# A nanobody interface with a MazF family protein

## The starting complex

The starting design was a nanobody that set its three complementarity-determining regions (CDRs) against strands and loops of a MazF family transcriptional regulator from Nitrospirota. All structures and changes in binding described here came from computation, and nothing was measured at the bench.

Target sequence: MTSYDRGDVVLATLPFSGLTGIKQRPAVVVSAPHPSVDLLLLPPTSKLEHLQLGEFALADWKAAGLLFPSAIKRGLFTLDSARINRRFGRLTTADQEGLNRALRLWLGL

Starting nanobody: QVQLQESGGGLVQPGGSLRLSCAASGTTFRDNVLGWYRQAPGKERELVASINDDDSTRYAESVEGRFTISRDNVKNTLYLQMNSLKPEDTAMYYCRDFVTDSWGQGTQVTVSS

Residues are numbered sequentially along each chain, without an antibody numbering scheme. Binder Asp31 in CDR1 and Asp53 in CDR2 formed salt bridges with target Lys23, and binder Asp54 paired with target Lys47. Much of CDR2, together with framework Leu47, covered a hydrophobic patch made by the target's Trp61, Leu67, Phe68 and Pro69. CDR3 hydrogen-bonded through its backbone to target Arg86, in a strand. Each round altered the nanobody and was compared with the working design, the best one up to that point.

## The Lys23–Pro26 strand and its neighbours

Round 1 put isoleucine in place of Val33, which grazed target Leu67 and Phe68, and tyrosine in place of Asp53, a partner of target Lys23. Computed binding rose sharply, and both changes entered the working design. Ile33 reached target Pro26, while Tyr53 lay against target Phe16, Lys23 and Arg25 and hydrogen-bonded to the arginine. Both larger side chains plausibly covered more surface, but this round could not divide the credit.

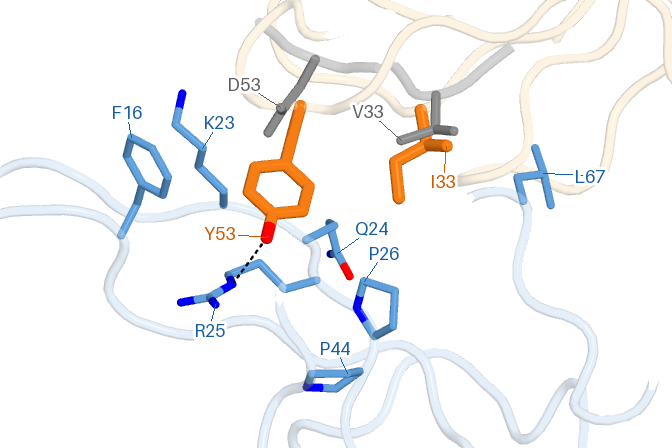
Isoleucine in place of Val33 and tyrosine in place of Asp53 near target Phe16, Lys23, Arg25 and Pro26, with old side chains gray, new ones orange and target residues blue. The close-ups each come from a single predicted structure, whose polar contacts are dashed; the description keeps to bonds found in a majority of the models.

In round 2, tyrosine was tried in place of Phe98, whose ring rested on target Leu11, Leu67 and Phe88. The result was a large drop in computed binding. Of those three, Tyr98 kept only Leu67, and neighbouring binder Val99 lost its backbone hydrogen bond to target Arg86. A hydroxyl without a partner was probably hard to accommodate in this nonpolar site.

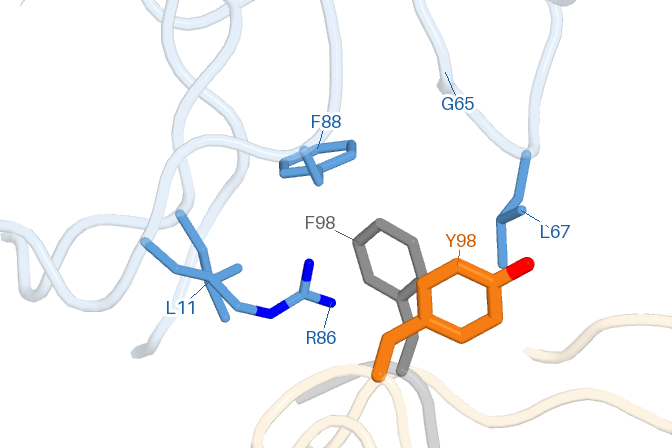
Tyrosine in place of Phe98, with target Leu11, Leu67, Arg86 and Phe88.

Round 3 returned aspartate in place of Tyr53, removing the ring from target Phe16, Lys23 and Arg25. Computed binding held about level, and the working design kept tyrosine. Asp53 formed salt bridges with both basic residues, although binder Asp31 lost its own to Lys23. Charge pairing and aromatic packing seemed interchangeable here, which pointed to Ile33 as the main source of the gain in round 1.

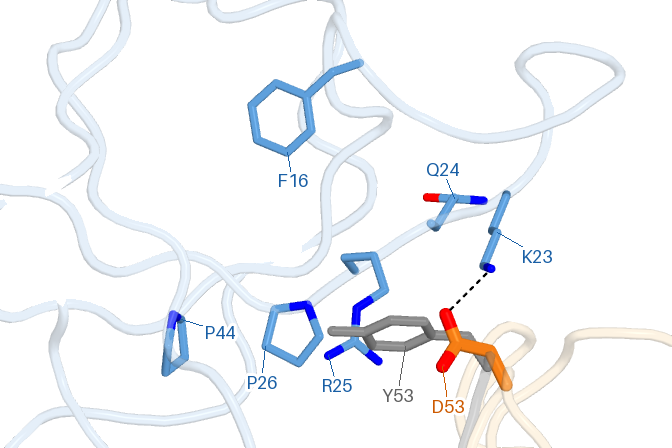
Aspartate in place of Tyr53, with target Phe16, Lys23 and Arg25.

## The Trp61–Pro69 patch and the adjoining strands

Round 4 combined phenylalanine in place of Ile33, which touched target Pro26, with aspartate in place of Arg58, which stretched across target Trp61, Phe68 and Pro69. Computed binding went down. Phe33 still met Pro26, but Asp58 no longer reached Trp61. A short, charged side chain likely covered that patch poorly, though the added bulk at 33 may also have mattered.

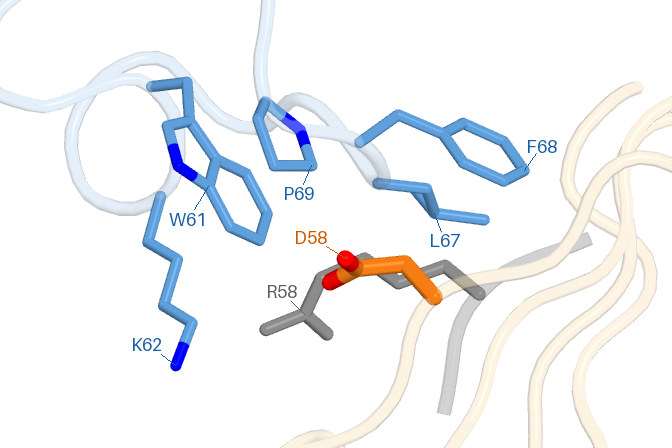
Aspartate in place of Arg58, with target Trp61, Phe68 and Pro69.

Round 5 again used tyrosine in place of Phe98, beside target Leu11, Leu67 and Phe88, now with phenylalanine in place of Val99, which touched target Leu11 and Gln24. There was little movement in computed binding, and neither change was kept. This time Tyr98 hydrogen-bonded to the backbone of target Gly65 and retained Phe88. Phe99 preserved valine's packing but not its backbone bond to target Arg86. The larger neighbour apparently offset the cost of tyrosine, perhaps by letting the hydroxyl find a partner.

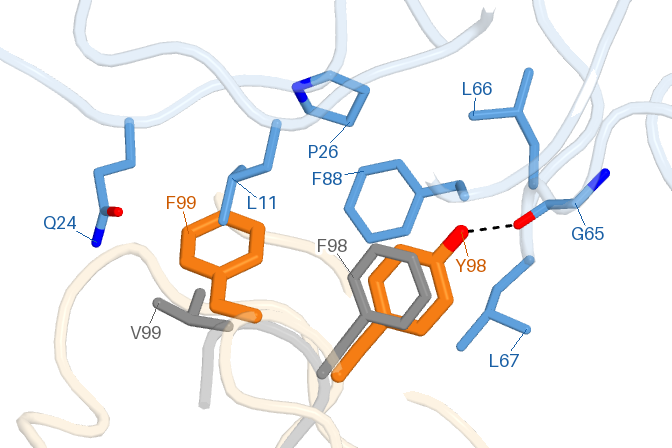
Tyrosine in place of Phe98 and phenylalanine in place of Val99, with target Leu11, Gln24, Gly65, Leu67 and Phe88.

For round 6, glycine stood in place of Asn52, which leaned on target Phe68. Computed binding fell steeply. Gly52 scarcely met the ring, so lost packing was a likely cause, possibly compounded by a more flexible CDR2 backbone.

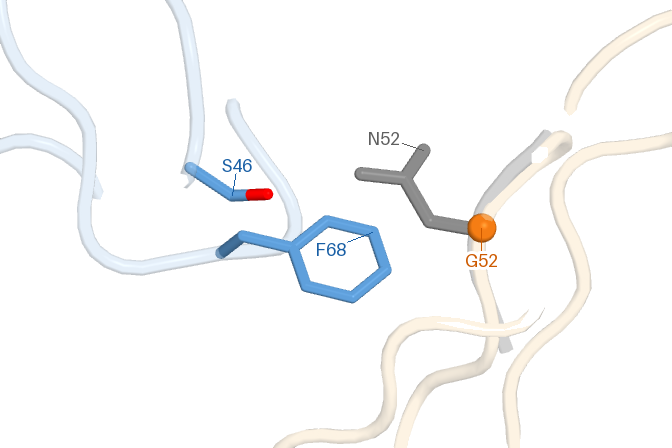
Glycine in place of Asn52, with target Ser46 and Phe68.

Round 7 introduced tyrosine in place of Arg58, over target Trp61, Phe68 and Pro69. Computed binding went up, and Tyr58 joined the working design. It touched the same three residues, and binder Leu47 now reached Trp61, although binder Ile33 slipped off target Pro26. A rigid aromatic ring probably matched this ring-rich surface better than a flexible, charged chain.

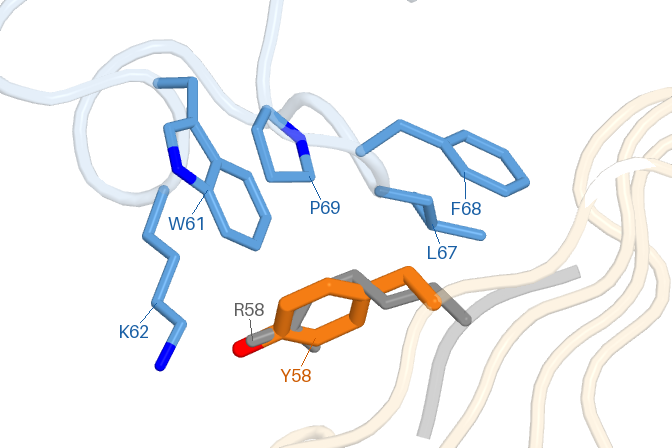
Tyrosine in place of Arg58, with target Trp61, Phe68 and Pro69.

Round 8 placed leucine in place of Ser56, which only brushed target Ser46 and Phe68. With computed binding essentially unchanged, serine stayed. Leu56 did settle against Phe68, and binder Tyr58 gained a hydrogen bond to target Lys62. The contacts did not explain why these additions brought no benefit.

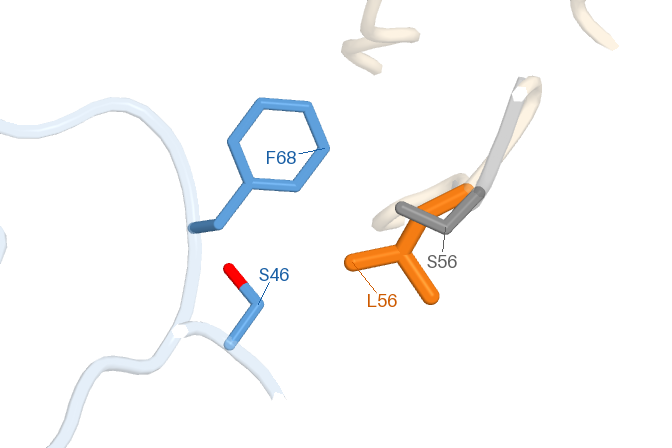
Leucine in place of Ser56, with target Ser46 and Phe68.

## Around Arg25, Leu67 and Phe68

Round 9 paired aspartate in place of Asn52, on target Phe68, with histidine in place of Val99, which touched target Leu11 and bonded through its backbone to target Arg86. Computed binding increased, and both were carried forward. Asp52 stayed on Phe68 and formed a salt bridge with target Arg25, as binder Tyr53 gave up its hydrogen bond there. His99 kept valine's contacts and added packing and a hydrogen bond at target Gln24, the latter to its backbone. Binder Ile33 now touched target Pro26, Leu67 and Phe68. Either new polar interaction could have contributed.

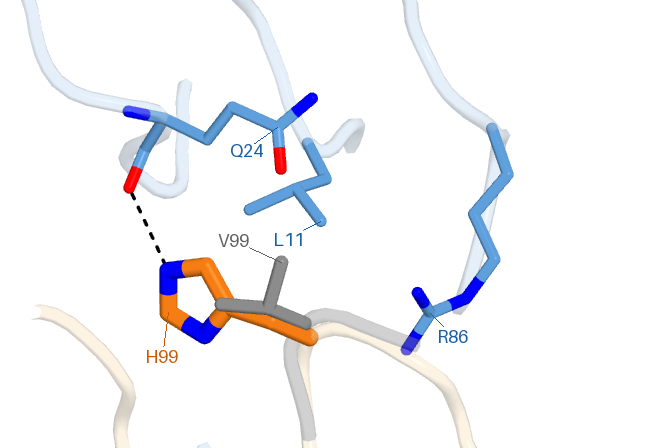
Histidine in place of Val99, with target Leu11, Gln24 and Arg86.

Round 10 tested glycine in place of Ser50 and serine in place of Asp52. Ser50 had nestled against target Leu67 and Phe68, hydrogen-bonding to the Leu67 backbone, while Asp52 had paired with target Arg25. Computed binding went down by a wide margin. Both polar links vanished, and binder Ile33 and Leu47 lost touch with Leu67. The losses suggested that these small side chains helped seat their neighbours.

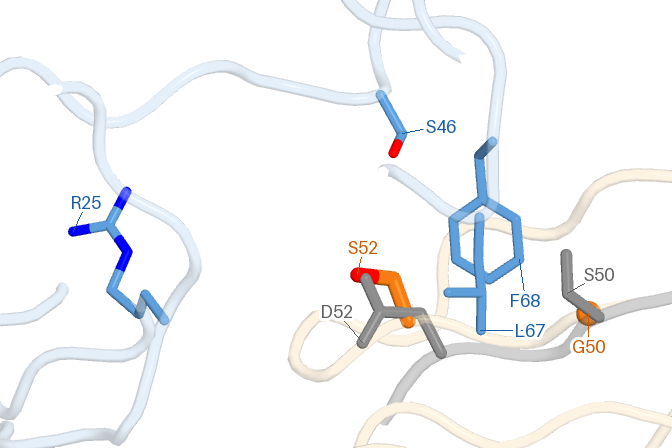
Glycine in place of Ser50 and serine in place of Asp52, with target Arg25, Leu67 and Phe68.

In round 11, glutamate went in place of Ile51, which barely met target Phe68, and arginine in place of Tyr58, which covered target Trp61, Phe68 and Pro69. A large fall in computed binding followed, and the nanobody shifted on the target. Arg58 retained only Phe68, and Glu51 made only glancing contacts. Round 7 had already favoured tyrosine at 58. Since position 51 usually faces the nanobody's core, a charge there may also have disturbed CDR2.

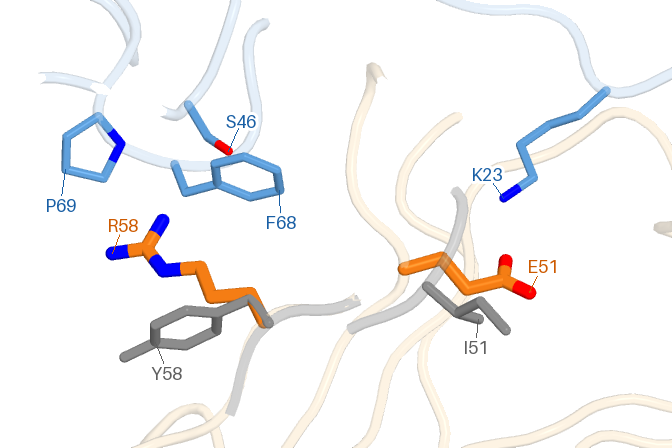
Glutamate in place of Ile51 and arginine in place of Tyr58, with target Lys23, Phe68 and Pro69 and the old binder laid onto the new pose.

Round 12 set methionine in place of Ser50, the hydrogen-bond partner of the target Leu67 backbone. Computed binding dropped heavily, and no reliable placement of the nanobody emerged. New contacts therefore could not be assigned, but methionine lacks the hydroxyl and was probably too long for the space.

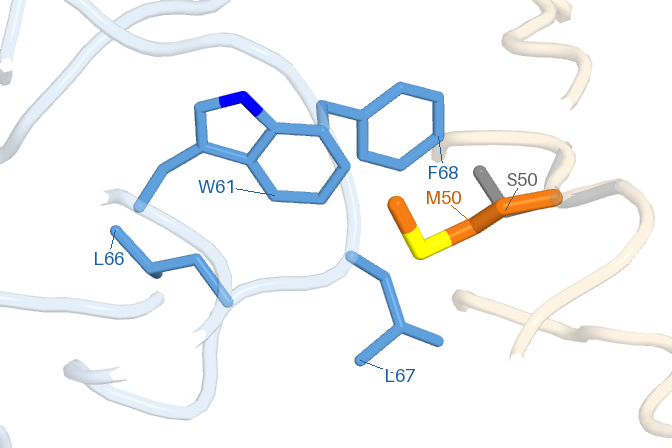
Methionine in place of Ser50, with target Trp61, Leu67 and Phe68, the variant laid onto the earlier design's pose.

## The flanks of the interface

Round 13 brought aspartate in place of Tyr58, on target Trp61, Phe68 and Pro69, and serine in place of His99, on target Leu11 and Gln24. Computed binding was much lower. Asp58 again missed Trp61, and Ser99 kept only the backbone bond to target Arg86. Shorter side chains seemed to uncover both flanks, though their separate costs were unknown.

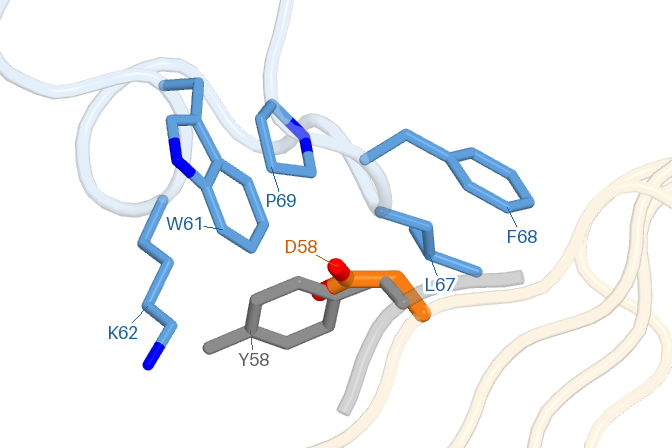
Aspartate in place of Tyr58, with target Trp61, Phe68 and Pro69.

Round 14 used tryptophan in place of Asp31, which paired with target Lys23, and glycine in place of Phe98, which lay on target Leu67 and Phe88. This sent computed binding far down. Trp31 found target Phe16 and Leu19, whereas Gly98 hardly touched the target. The new packing apparently could not repay the combined loss of a salt bridge and an aromatic anchor.

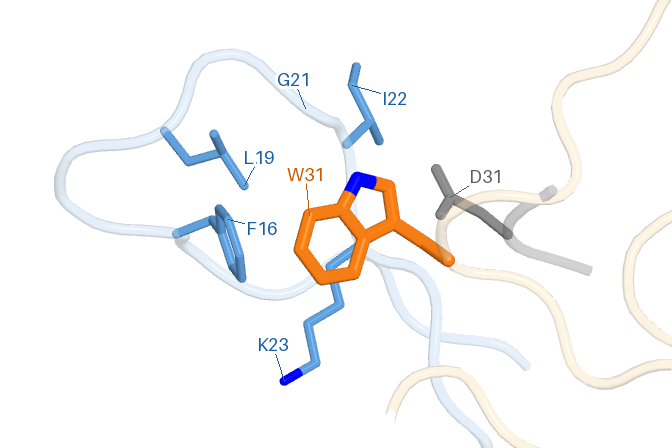
Tryptophan in place of Asp31, with target Phe16, Leu19 and Lys23.

## The arginines Arg25 and Arg86 and nearby loops

Round 15 tried valine in place of Ile51, at the fringe of target Phe68, and serine in place of Asp52, the partner of target Arg25. Computed binding declined. Val51 remained marginal and Ser52 kept Phe68, but the salt bridge disappeared, as did a hydrogen bond from binder Ser56 to target Lys47. The missing charge was the likelier cause. The steeper fall in round 10, which shared Ser52, suggested an additional cost from glycine at 50.

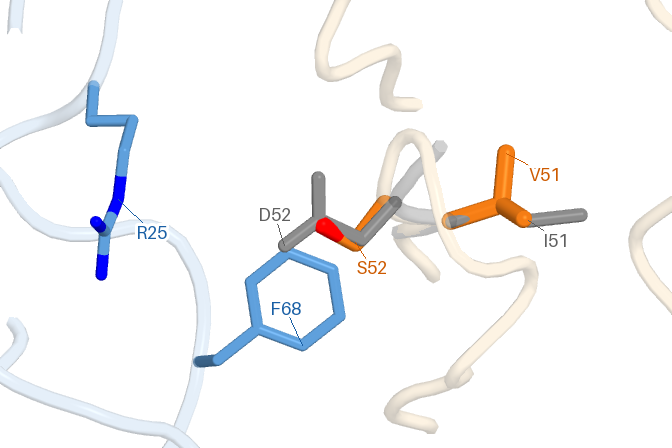
Valine in place of Ile51 and serine in place of Asp52, with target Arg25 and Phe68.

Round 16 examined serine in place of Arg96, whose positive charge sat close to target Arg86. Computed binding stayed about where it was, and arginine was retained. Ser96 made no lasting contact with the target. The repulsion may have been weak, or its removal offset by another loss.

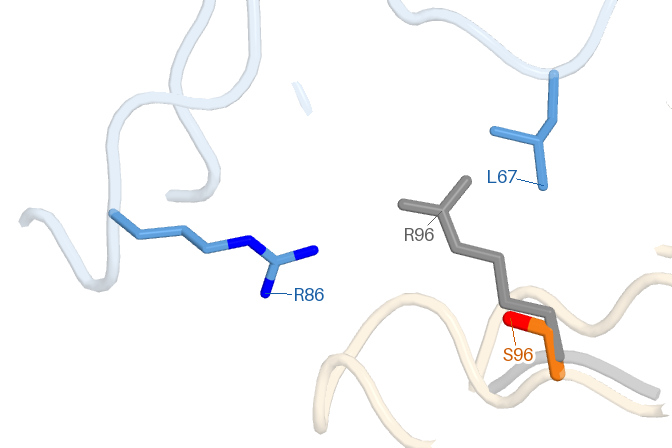
Serine in place of Arg96, with target Leu67 and Arg86.

In round 17, leucine was put in place of Ile51, just touching target Phe68, and glutamine in place of Asp52, which bridged to target Arg25. Computed binding went down. Leu51 stayed peripheral, Gln52 hydrogen-bonded to target Ser46, and binder Tyr53 came off Arg25. The neutral bond probably did not replace the salt bridge, although an effect of leucine could not be excluded.

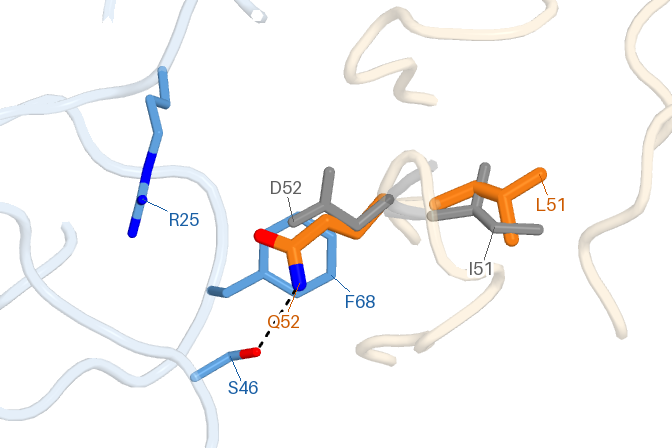
Leucine in place of Ile51 and glutamine in place of Asp52, with target Arg25, Ser46 and Phe68.

Round 18 coupled asparagine in place of Ser50, against target Leu67 and Phe68, with glutamate in place of Asp52, beside target Arg25. The decrease in computed binding was large. Asn50 kept the backbone hydrogen bond but lost its packing on Leu67, and binder Leu47 withdrew from target Trp61 and Leu67. Despite its charge, Glu52 bonded to target Ser46 and formed no bridge to Arg25. Side-chain length seemed to matter at one or both positions.

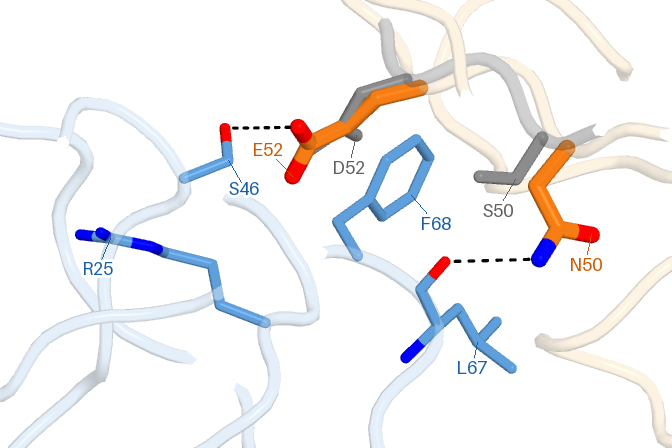
Asparagine in place of Ser50 and glutamate in place of Asp52, with target Arg25, Ser46, Leu67 and Phe68.

Round 19 placed glutamine in place of Ile33, which sat among target Pro26, Leu67 and Phe68. Computed binding fell. Gln33 lost Leu67, and binder Asp52 and Tyr53 both parted from target Arg25. A branched hydrocarbon probably filled this nonpolar space better and helped hold CDR2 in position.

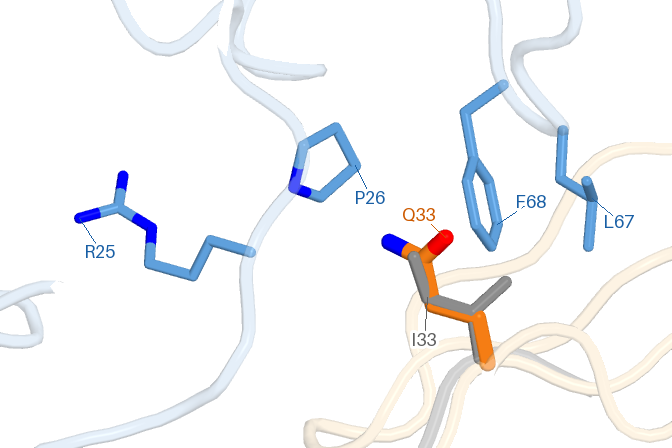
Glutamine in place of Ile33, with target Arg25, Pro26, Leu67 and Phe68.

## The interface as a whole

The best design overall came from round 9 and carried Ile33, Asp52, Tyr53, Tyr58 and His99. Its computed binding was far above that of the start, and its interface was predicted with confidence.

Final nanobody: QVQLQESGGGLVQPGGSLRLSCAASGTTFRDNILGWYRQAPGKERELVASIDYDDSTYYAESVEGRFTISRDNVKNTLYLQMNSLKPEDTAMYYCRDFHTDSWGQGTQVTVSS

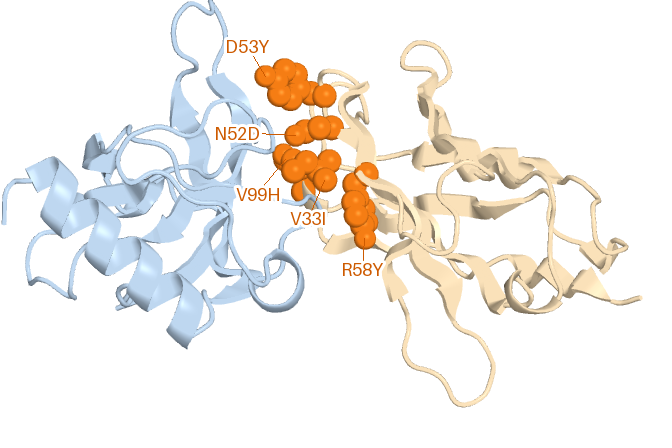
The whole final complex, with the target pale blue, the binder pale orange and side chains that differ from the start shown as orange spheres.

The predictions favoured close nonpolar cover of the target's Leu67–Phe68 loop and its surroundings: isoleucine at binder position 33, tyrosine at 58 reaching target Trp61 and Pro69, and phenylalanine at 98 against target Leu67 and Phe88. Among these, they favoured small polar residues with well-placed partners, namely serine at 50 for the Leu67 backbone and aspartate at 52 for target Arg25. Histidine at 99 suited target Leu11 and Gln24. The evidence for Asp52 and His99 came from paired changes, and Asp31, which paired with target Lys23, was likewise never changed alone.

Positions 53, 56 and 96 tolerated the alternatives tried. The predictions argued against glycine at 50, 52 or 98, longer side chains at 50 or 52, glutamine at 33, charged residues at 58, and tyrosine at 98 without an accommodating neighbour.